# Mutating a minibinder against ribosomal protein bS6

The starting design is a 90-residue minibinder that lays a helix across a β-sheet of its target, small ribosomal subunit protein bS6 from a Chloroflexota bacterium. Every structure and change in binding here is predicted, not measured.

Target: MRDYELVLLVSPQVADEDVPGVMAKVTEYVADRGGEVGKVNPWGRRRLAYHIDDFEEATYVQANFKLDPEHTKQLVANLEISEDVIRHLLVKIDS

Starting binder: GAYLRFAFRVSPDVDLSGLDGVLDEERGLRLRPRREGDRAYIYAEIPLERVDVDNEEDVEAVRRDALISIFNFMTKFGVKLPYVVMEEEN

Co-folded model of the target and the binder:
């Protein structure tokens, strides 16, 4: 098990009340793989310094979790095909 | 005059040449690329007089801002960093 932080940039077309559900797919994947879900922190809707496609803003949401590194490649692959996630950054917390 | 610093290890294949000197003037937050042997890093630094290191919420806000700055770099230069490693100092 290793400690991770995941930051998602969620499409502004996703309603604010639906944003927690976008991260829930990640936290459910983590739990299903025997990991530990930590805090989930909304960072809020923010203007982008540089537009992505036609979007001038997006919603940031962050989560901490523990997961076996063998499951991170598939997690990233799931995020790459999600229509609700514009960008992601997976951070391994090296202790 | 020291800094609070976060070290993010990245793939050495990533072109970080556009990152050098990126400064969030509003916060005094600076991103610095470094190559150390066969490893590549992004250091996010803020002067200690600009952050209360004993306040957990202040430190978390700086780390959040560092990650947002890394996102902005990726977008500006079309660089993909889907995975980085945050290494602790000391």

Binder helix 2 runs from a salt bridge with target E5, over target V7, W43 and L89, to the loop bearing target Y50. Binder V84 and M86 pair their backbones with the target strand spanning L90 to D94. Each round mutates the incumbent, the best design so far.

## Round 1: L67Q, V85A, E88T

Binder L67, in helix 2, grazes target E5, V7, W43, L89 and V91. V85, in strand 4, rests on target K92 and D94, and loop residue E88 brushes D94. For predicted binding, these mutations are highly detrimental. No reliable pose emerges. Glutamine may suit the largely hydrophobic patch poorly, and alanine favors strands less than valine.

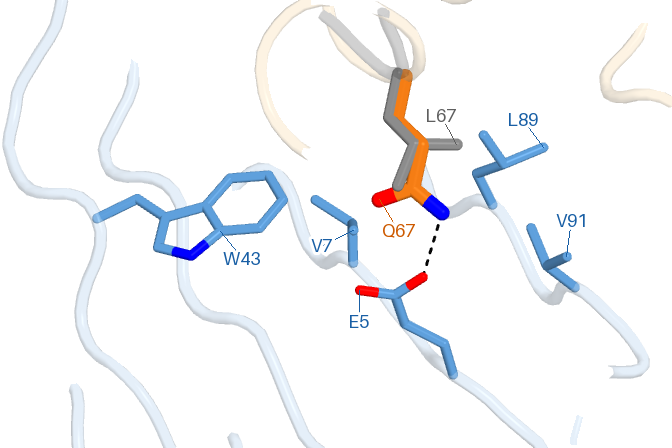
L67Q by target E5, V7, W43, L89 and V91, with the old side chain gray, the new orange and the target's residues blue. Each close-up shows one of several predicted models, with close polar atoms joined by dashes; the description keeps to bonds found in a majority of the models.

## Round 2: R64A, Y83P

Binder R64, in helix 2, lies against target W43 near the like-charged R46, while loop residue Y83 contacts target L90 and K92. Placed in the incumbent, the pair shifts predicted binding very unfavorably. A64 still meets W43, but P83 only skims L90, and the binder moves. Proline may distort the backbone leading into the strand pairing.

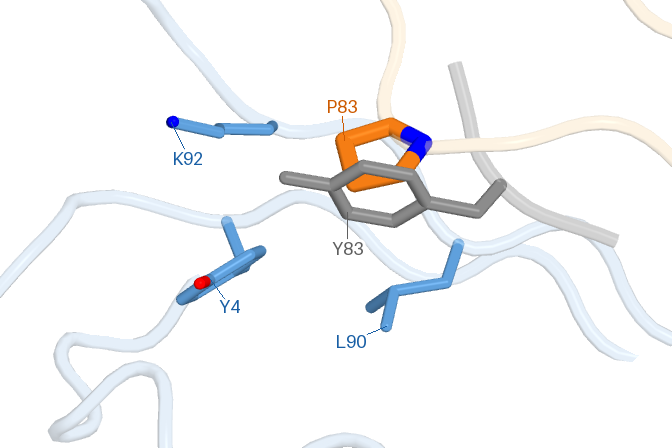
Y83P with target Y4, L90 and K92.

## Round 3: I68V, Y83W

Binder I68, in helix 2, sits against target W43, R46 and Y60, and Y83 against target L90 and K92. The modelled variant looks like a far worse binder than the incumbent. Its placement is uncertain. Valine may underfill the helix contact, or tryptophan may crowd the loop.

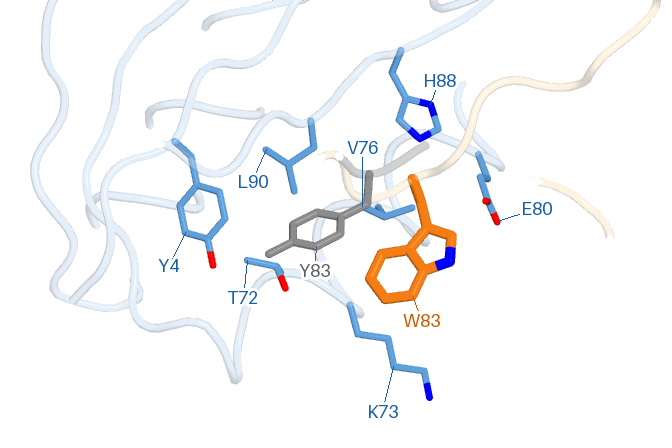
Y83W with target Y4, T72, K73, V76, E80, H88 and L90.

## Round 4: R64F, I68W, K76W

In binder helix 2, R64 touches target W43, I68 touches W43, R46 and Y60, and K76 hydrogen-bonds to and rests on target Y50. The variant's predicted bond with the target is much weaker than the incumbent's. No trustworthy pose results. So much aromatic bulk could keep the helix from seating.

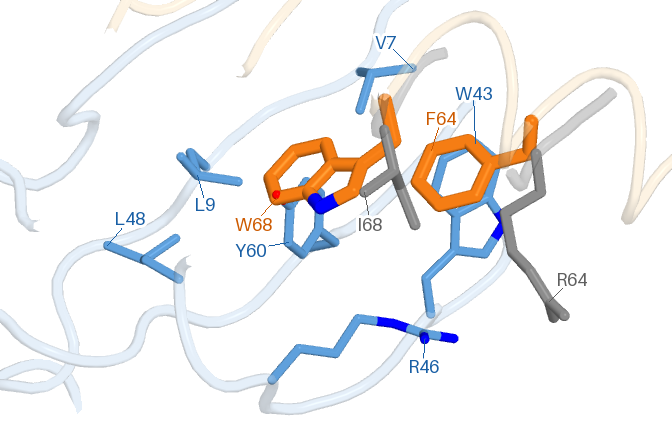
I68W and R64F, laid onto the earlier pose, with target V7, L9, W43, R46, L48 and Y60.

## Round 5: L67I, V85T

Binder L67 only skims the patch around target V7 and W43, and V85 contacts target K92 and D94. There is reason to expect that these mutations strengthen binding, and both carry forward. I67 now packs against V7 and W43, while T85 keeps its neighbors. Isoleucine's branching may fit the patch better, and threonine offers a strand-friendly shape with a hydroxyl suited to charged surroundings. Neither is tested alone.

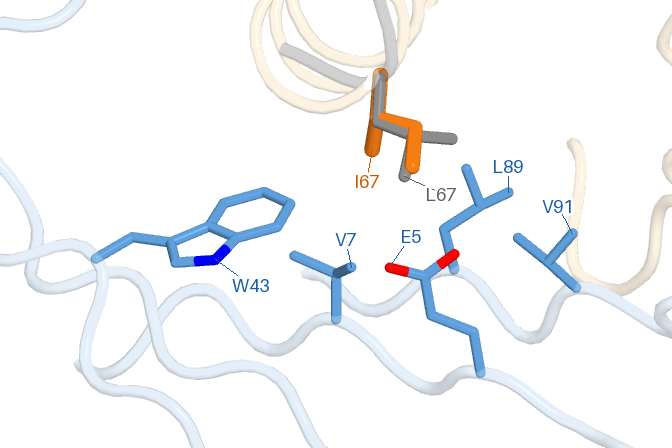
L67I with target E5, V7, W43, L89 and V91.

## Round 6: R27Y, L31A, R64K

Binder R27, in a loop, and L31, in strand 2, make no lasting target contact. R64 lies on target W43 near R46. The predicted effect on binding is strongly detrimental. K64 keeps arginine's contacts, but binder F8 loses target V91, and binder M86 loses target I93 and its backbone bond to D94. Shrinking L31 may loosen the binder's own fold.

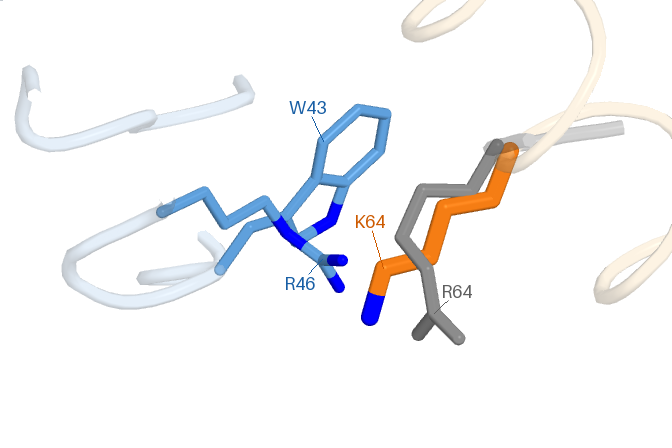
R64K with target W43 and R46.

## Round 7: R27Y, F71L, N72D

Binder R27 has no steady target partner. In helix 2, F71 spans target V7, L9, Y60, R87, H88 and L89, and N72 touches target Y50. These mutations shift predicted binding favorably, and all join the incumbent. L71 narrows its contacts to L9 and L89, D72 touches both A49 and Y50, and Y27 stays off the interface. A smaller hydrophobe may let the helix settle, though credit cannot be divided.

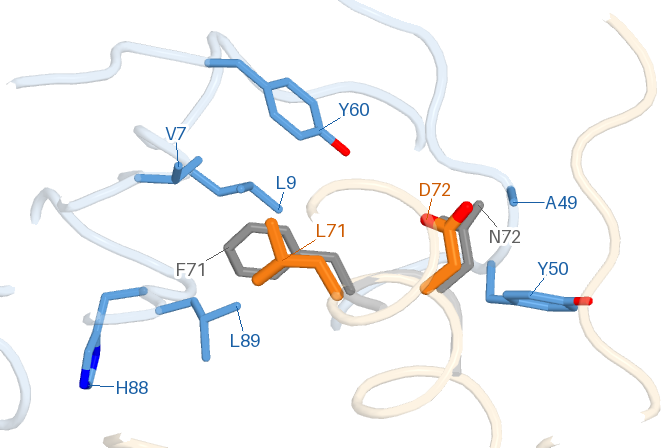
F71L and N72D with target V7, L9, A49, Y50, Y60, H88 and L89.

## Round 8: F8Q, T75Q

Binder F8, in strand 1, meets target V91, and T75, in helix 2, nestles against target Y50 and I52. The variant looks like a much worse binder in the prediction. It has no dependable pose. Long, polar glutamines probably suit these hydrophobic partners poorly.

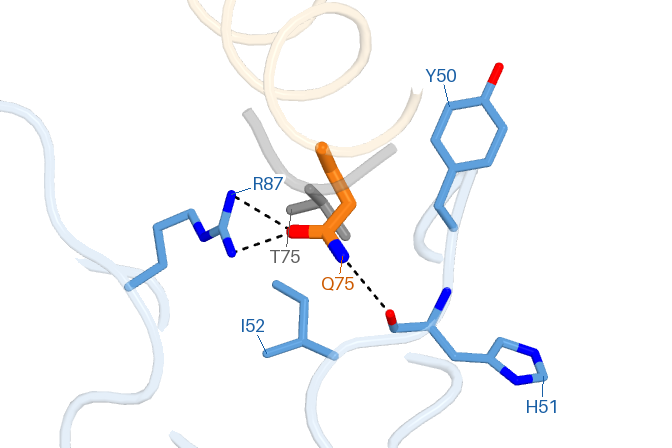
T75Q with target Y50, H51, I52 and R87.

## Round 9: D20V, Y41V, D65E

Binder D20 (helix 1), Y41 (strand 3) and D65 (helix 2) all lack steady target contacts. The variant's computed bond is weaker than the incumbent's. Yet E65 gains a salt bridge with target R46, and both valines remain off the interface. The contacts do not explain the decline.

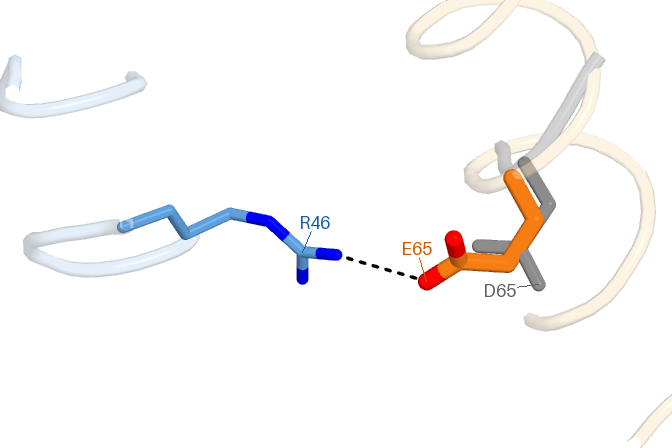
D65E with target R46.

## Round 10: M74Y, E88N

Binder M74, in helix 2, brushes target H88 and L89, and E88 brushes target D94. These mutations are expected to weaken binding greatly. N88 hydrogen-bonds to the backbone of D94, while Y74 finds no steady partner. Binder R9 also approaches the like-charged target K92. A rigid ring may fit where methionine sat only by disturbing its neighbors.

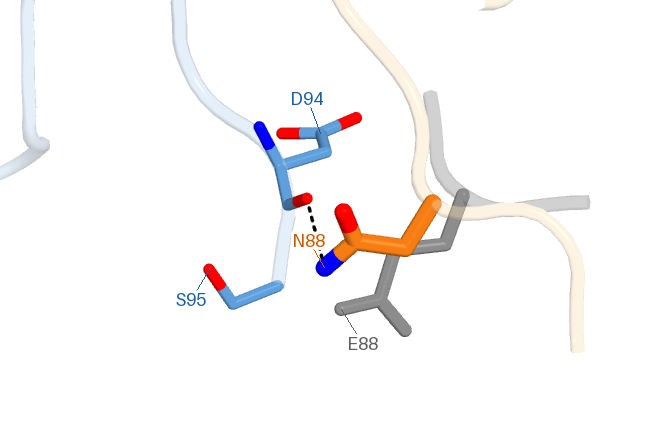
E88N with target D94 and S95.

## Round 11: R64V, V84D

Binder R64 rests on target W43. Loop residue V84 contacts target L89 and V91 and bonds through its backbone to L90 and K92. For predicted binding, the pair is severely detrimental. V64 retains W43, but D84 disengages, the pose changes, and binder T85 loses its contacts. A charge in this hydrophobic spot probably disrupts the strand pairing.

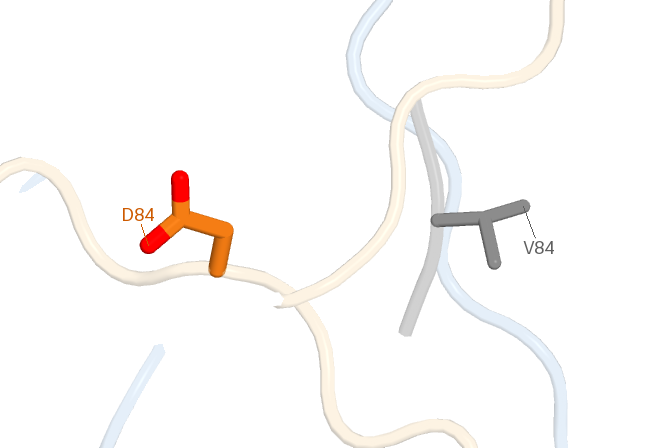
V84D, with the old binder laid onto the new pose and no target residue close enough to draw.

## Round 12: R63Y, M74H, L81D

Binder R63, in helix 2, forms the salt bridge with target E5. M74 grazes target H88 and L89, and loop residue L81 grazes L89. The mutations shift computed binding very unfavorably. Y63 packs against and hydrogen-bonds to E5, H74 skims L89, and D81 loses contact. Giving up the charge pair and making hydrophobic positions polar could both cost.

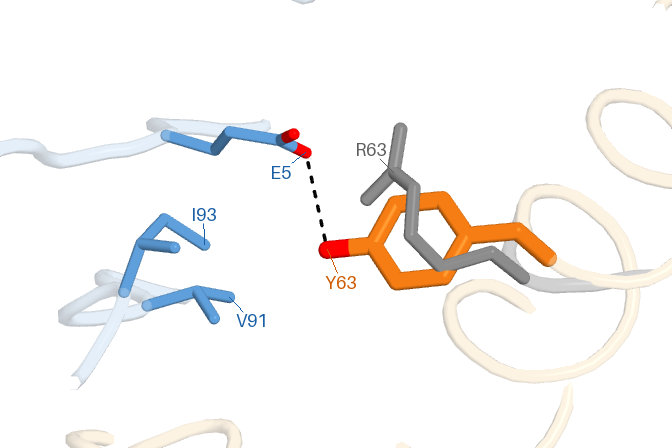
R63Y with target E5, V91 and I93.

## Round 13: K76Q, L81F

Binder K76 leans on target Y50, and L81 lightly touches target L89. The modelled variant looks like a worse binder than the incumbent. Q76 keeps Y50 and adds a hydrogen bond to it, while F81 has no steady contact. Leucine may fit the binder's loop better, but the contacts give no clear cause.

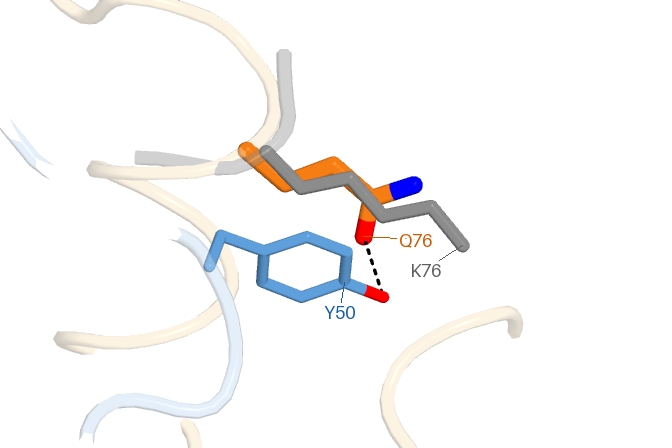
K76Q with target Y50.

## Round 14: T85S, E88K

Binder T85 lies against target K92 and D94, and E88 just reaches D94. The predicted bond is much weaker in this variant. S85 only brushes K92, K88 still only brushes D94, and binder V84 loses target V91. Serine lacks the β-branching of valine and threonine, which may hold this strand in shape.

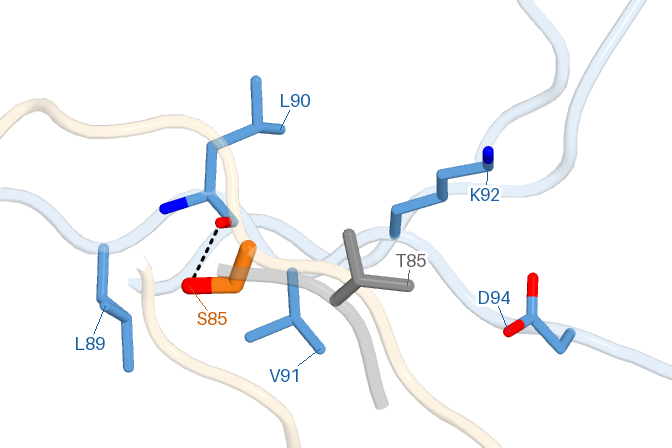
T85S with target L89, L90, V91, K92 and D94.

## Round 15: D72P, P82T, V84I

Binder D72 touches target A49 and Y50, and loop residue P82 skims target V76, H88 and L90. V84 contacts target L89 and V91 and pairs with L90 and K92. There is reason to expect far weaker binding. The binder repositions: P72 meets target L48 and Y50, T82 detaches, and I84 keeps V91 without the backbone bonds. Proline plausibly bends helix 2, although the loop mutations may contribute.

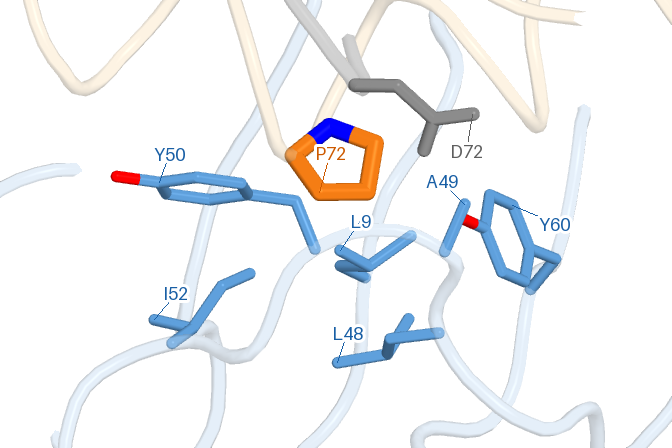
D72P with target L9, L48, A49, Y50, I52 and Y60.

## Round 16: F8L, L81Y

Binder F8 contacts target V91, and L81 grazes target L89. The pair is predicted to be detrimental to binding. Neither new residue holds a target contact, and binder Y83 loses target L90. Leucine may be too short to reach V91, and tyrosine at 81, like phenylalanine, may be too bulky.

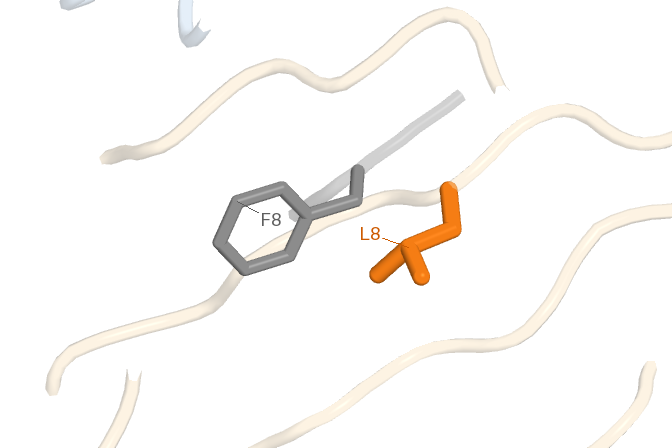
F8L, with the old binder laid onto the new pose and no target residue close enough to draw.

## Round 17: R64K, Y83D

Binder R64 lies on target W43, and Y83 on target L90. Placed in the incumbent, these mutations shift predicted binding favorably, and both are kept. K64 retains W43 but sits near the like-charged R46. D83 leaves the interface, and binder V84 loses its backbone bond to L90, while binder I67 and M74 gain packing against target L89. Releasing the loop may let the helix sit closer. R64K also appeared in round 6, so its companions or background evidently matter.

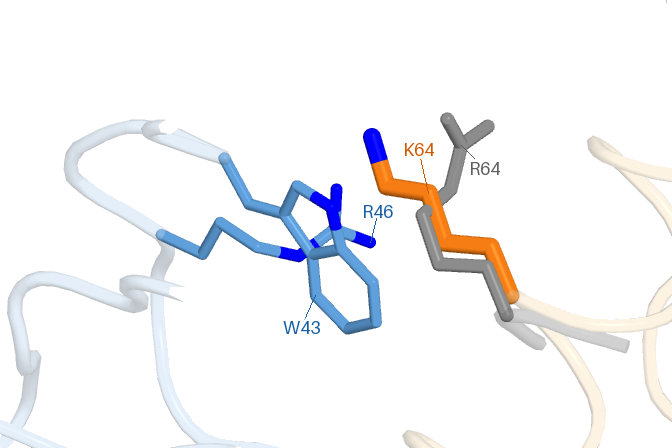
R64K with target W43 and R46.

## Round 18: L71Q, D72E

Binder L71 now packs against target V7, L9 and L89, and D72 against target A49 and Y50. The variant looks like a far worse binder in the prediction. Q71 only skims L89, and E72 instead forms a salt bridge with target R87. The binder shifts, with I67 losing target V7 and W43. The new charge pair apparently cannot repay the lost hydrophobic packing.

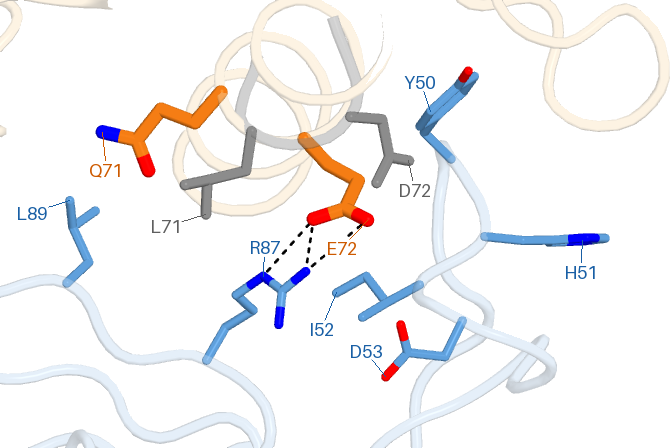
D72E and L71Q, with the old binder laid onto the new pose, and target Y50, H51, I52, D53, R87 and L89.

## The best design

The round 17 design, carrying R27Y, R64K, L67I, F71L, N72D, Y83D and V85T, is predicted to bind far better than the start, with a confidently modelled interface.

Final binder: GAYLRFAFRVSPDVDLSGLDGVLDEEYGLRLRPRREGDRAYIYAEIPLERVDVDNEEDVEAVRKDAIISILDFMTKFGVKLPDVTMEEEN

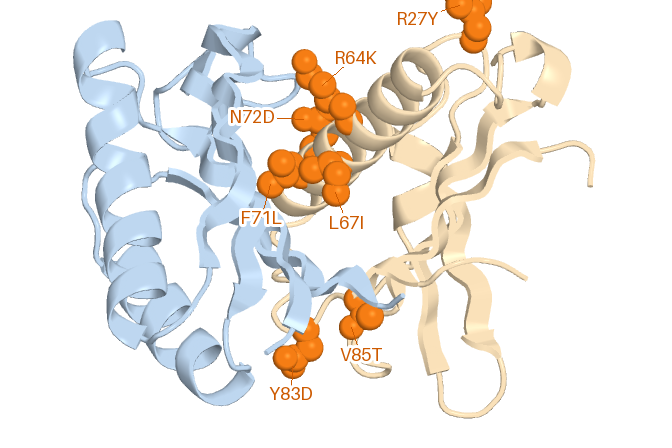
The whole final complex, with the target pale blue, the binder pale orange and side chains that differ from the start as orange spheres.

## What bS6 wants from a binder

Since mutations came in groups, these preferences are inferences. The predictions favor medium-sized hydrophobes on binder helix 2, with I67, I68, L71 and M74 covering target V7, L9, W43 and L89. Around them, binder R63 pairs with target E5, K64 lies on W43, and compact D72 and T75 meet the target's Y50 loop.

They also favor an intact strand pairing along target K92 to D94, with binder V84 and F8 against target V91, a β-branched residue at 85, and M86 against target I93. Binder position 83 need not touch the target.

The predictions disfavor polar residues at binder 67, 71 and 84, proline at 72 or 83, and added aromatic bulk at 68, 74 or 81. A new salt bridge or hydrogen bond is no guarantee of better predicted binding, and it is a poor trade for hydrophobic packing or strand pairing.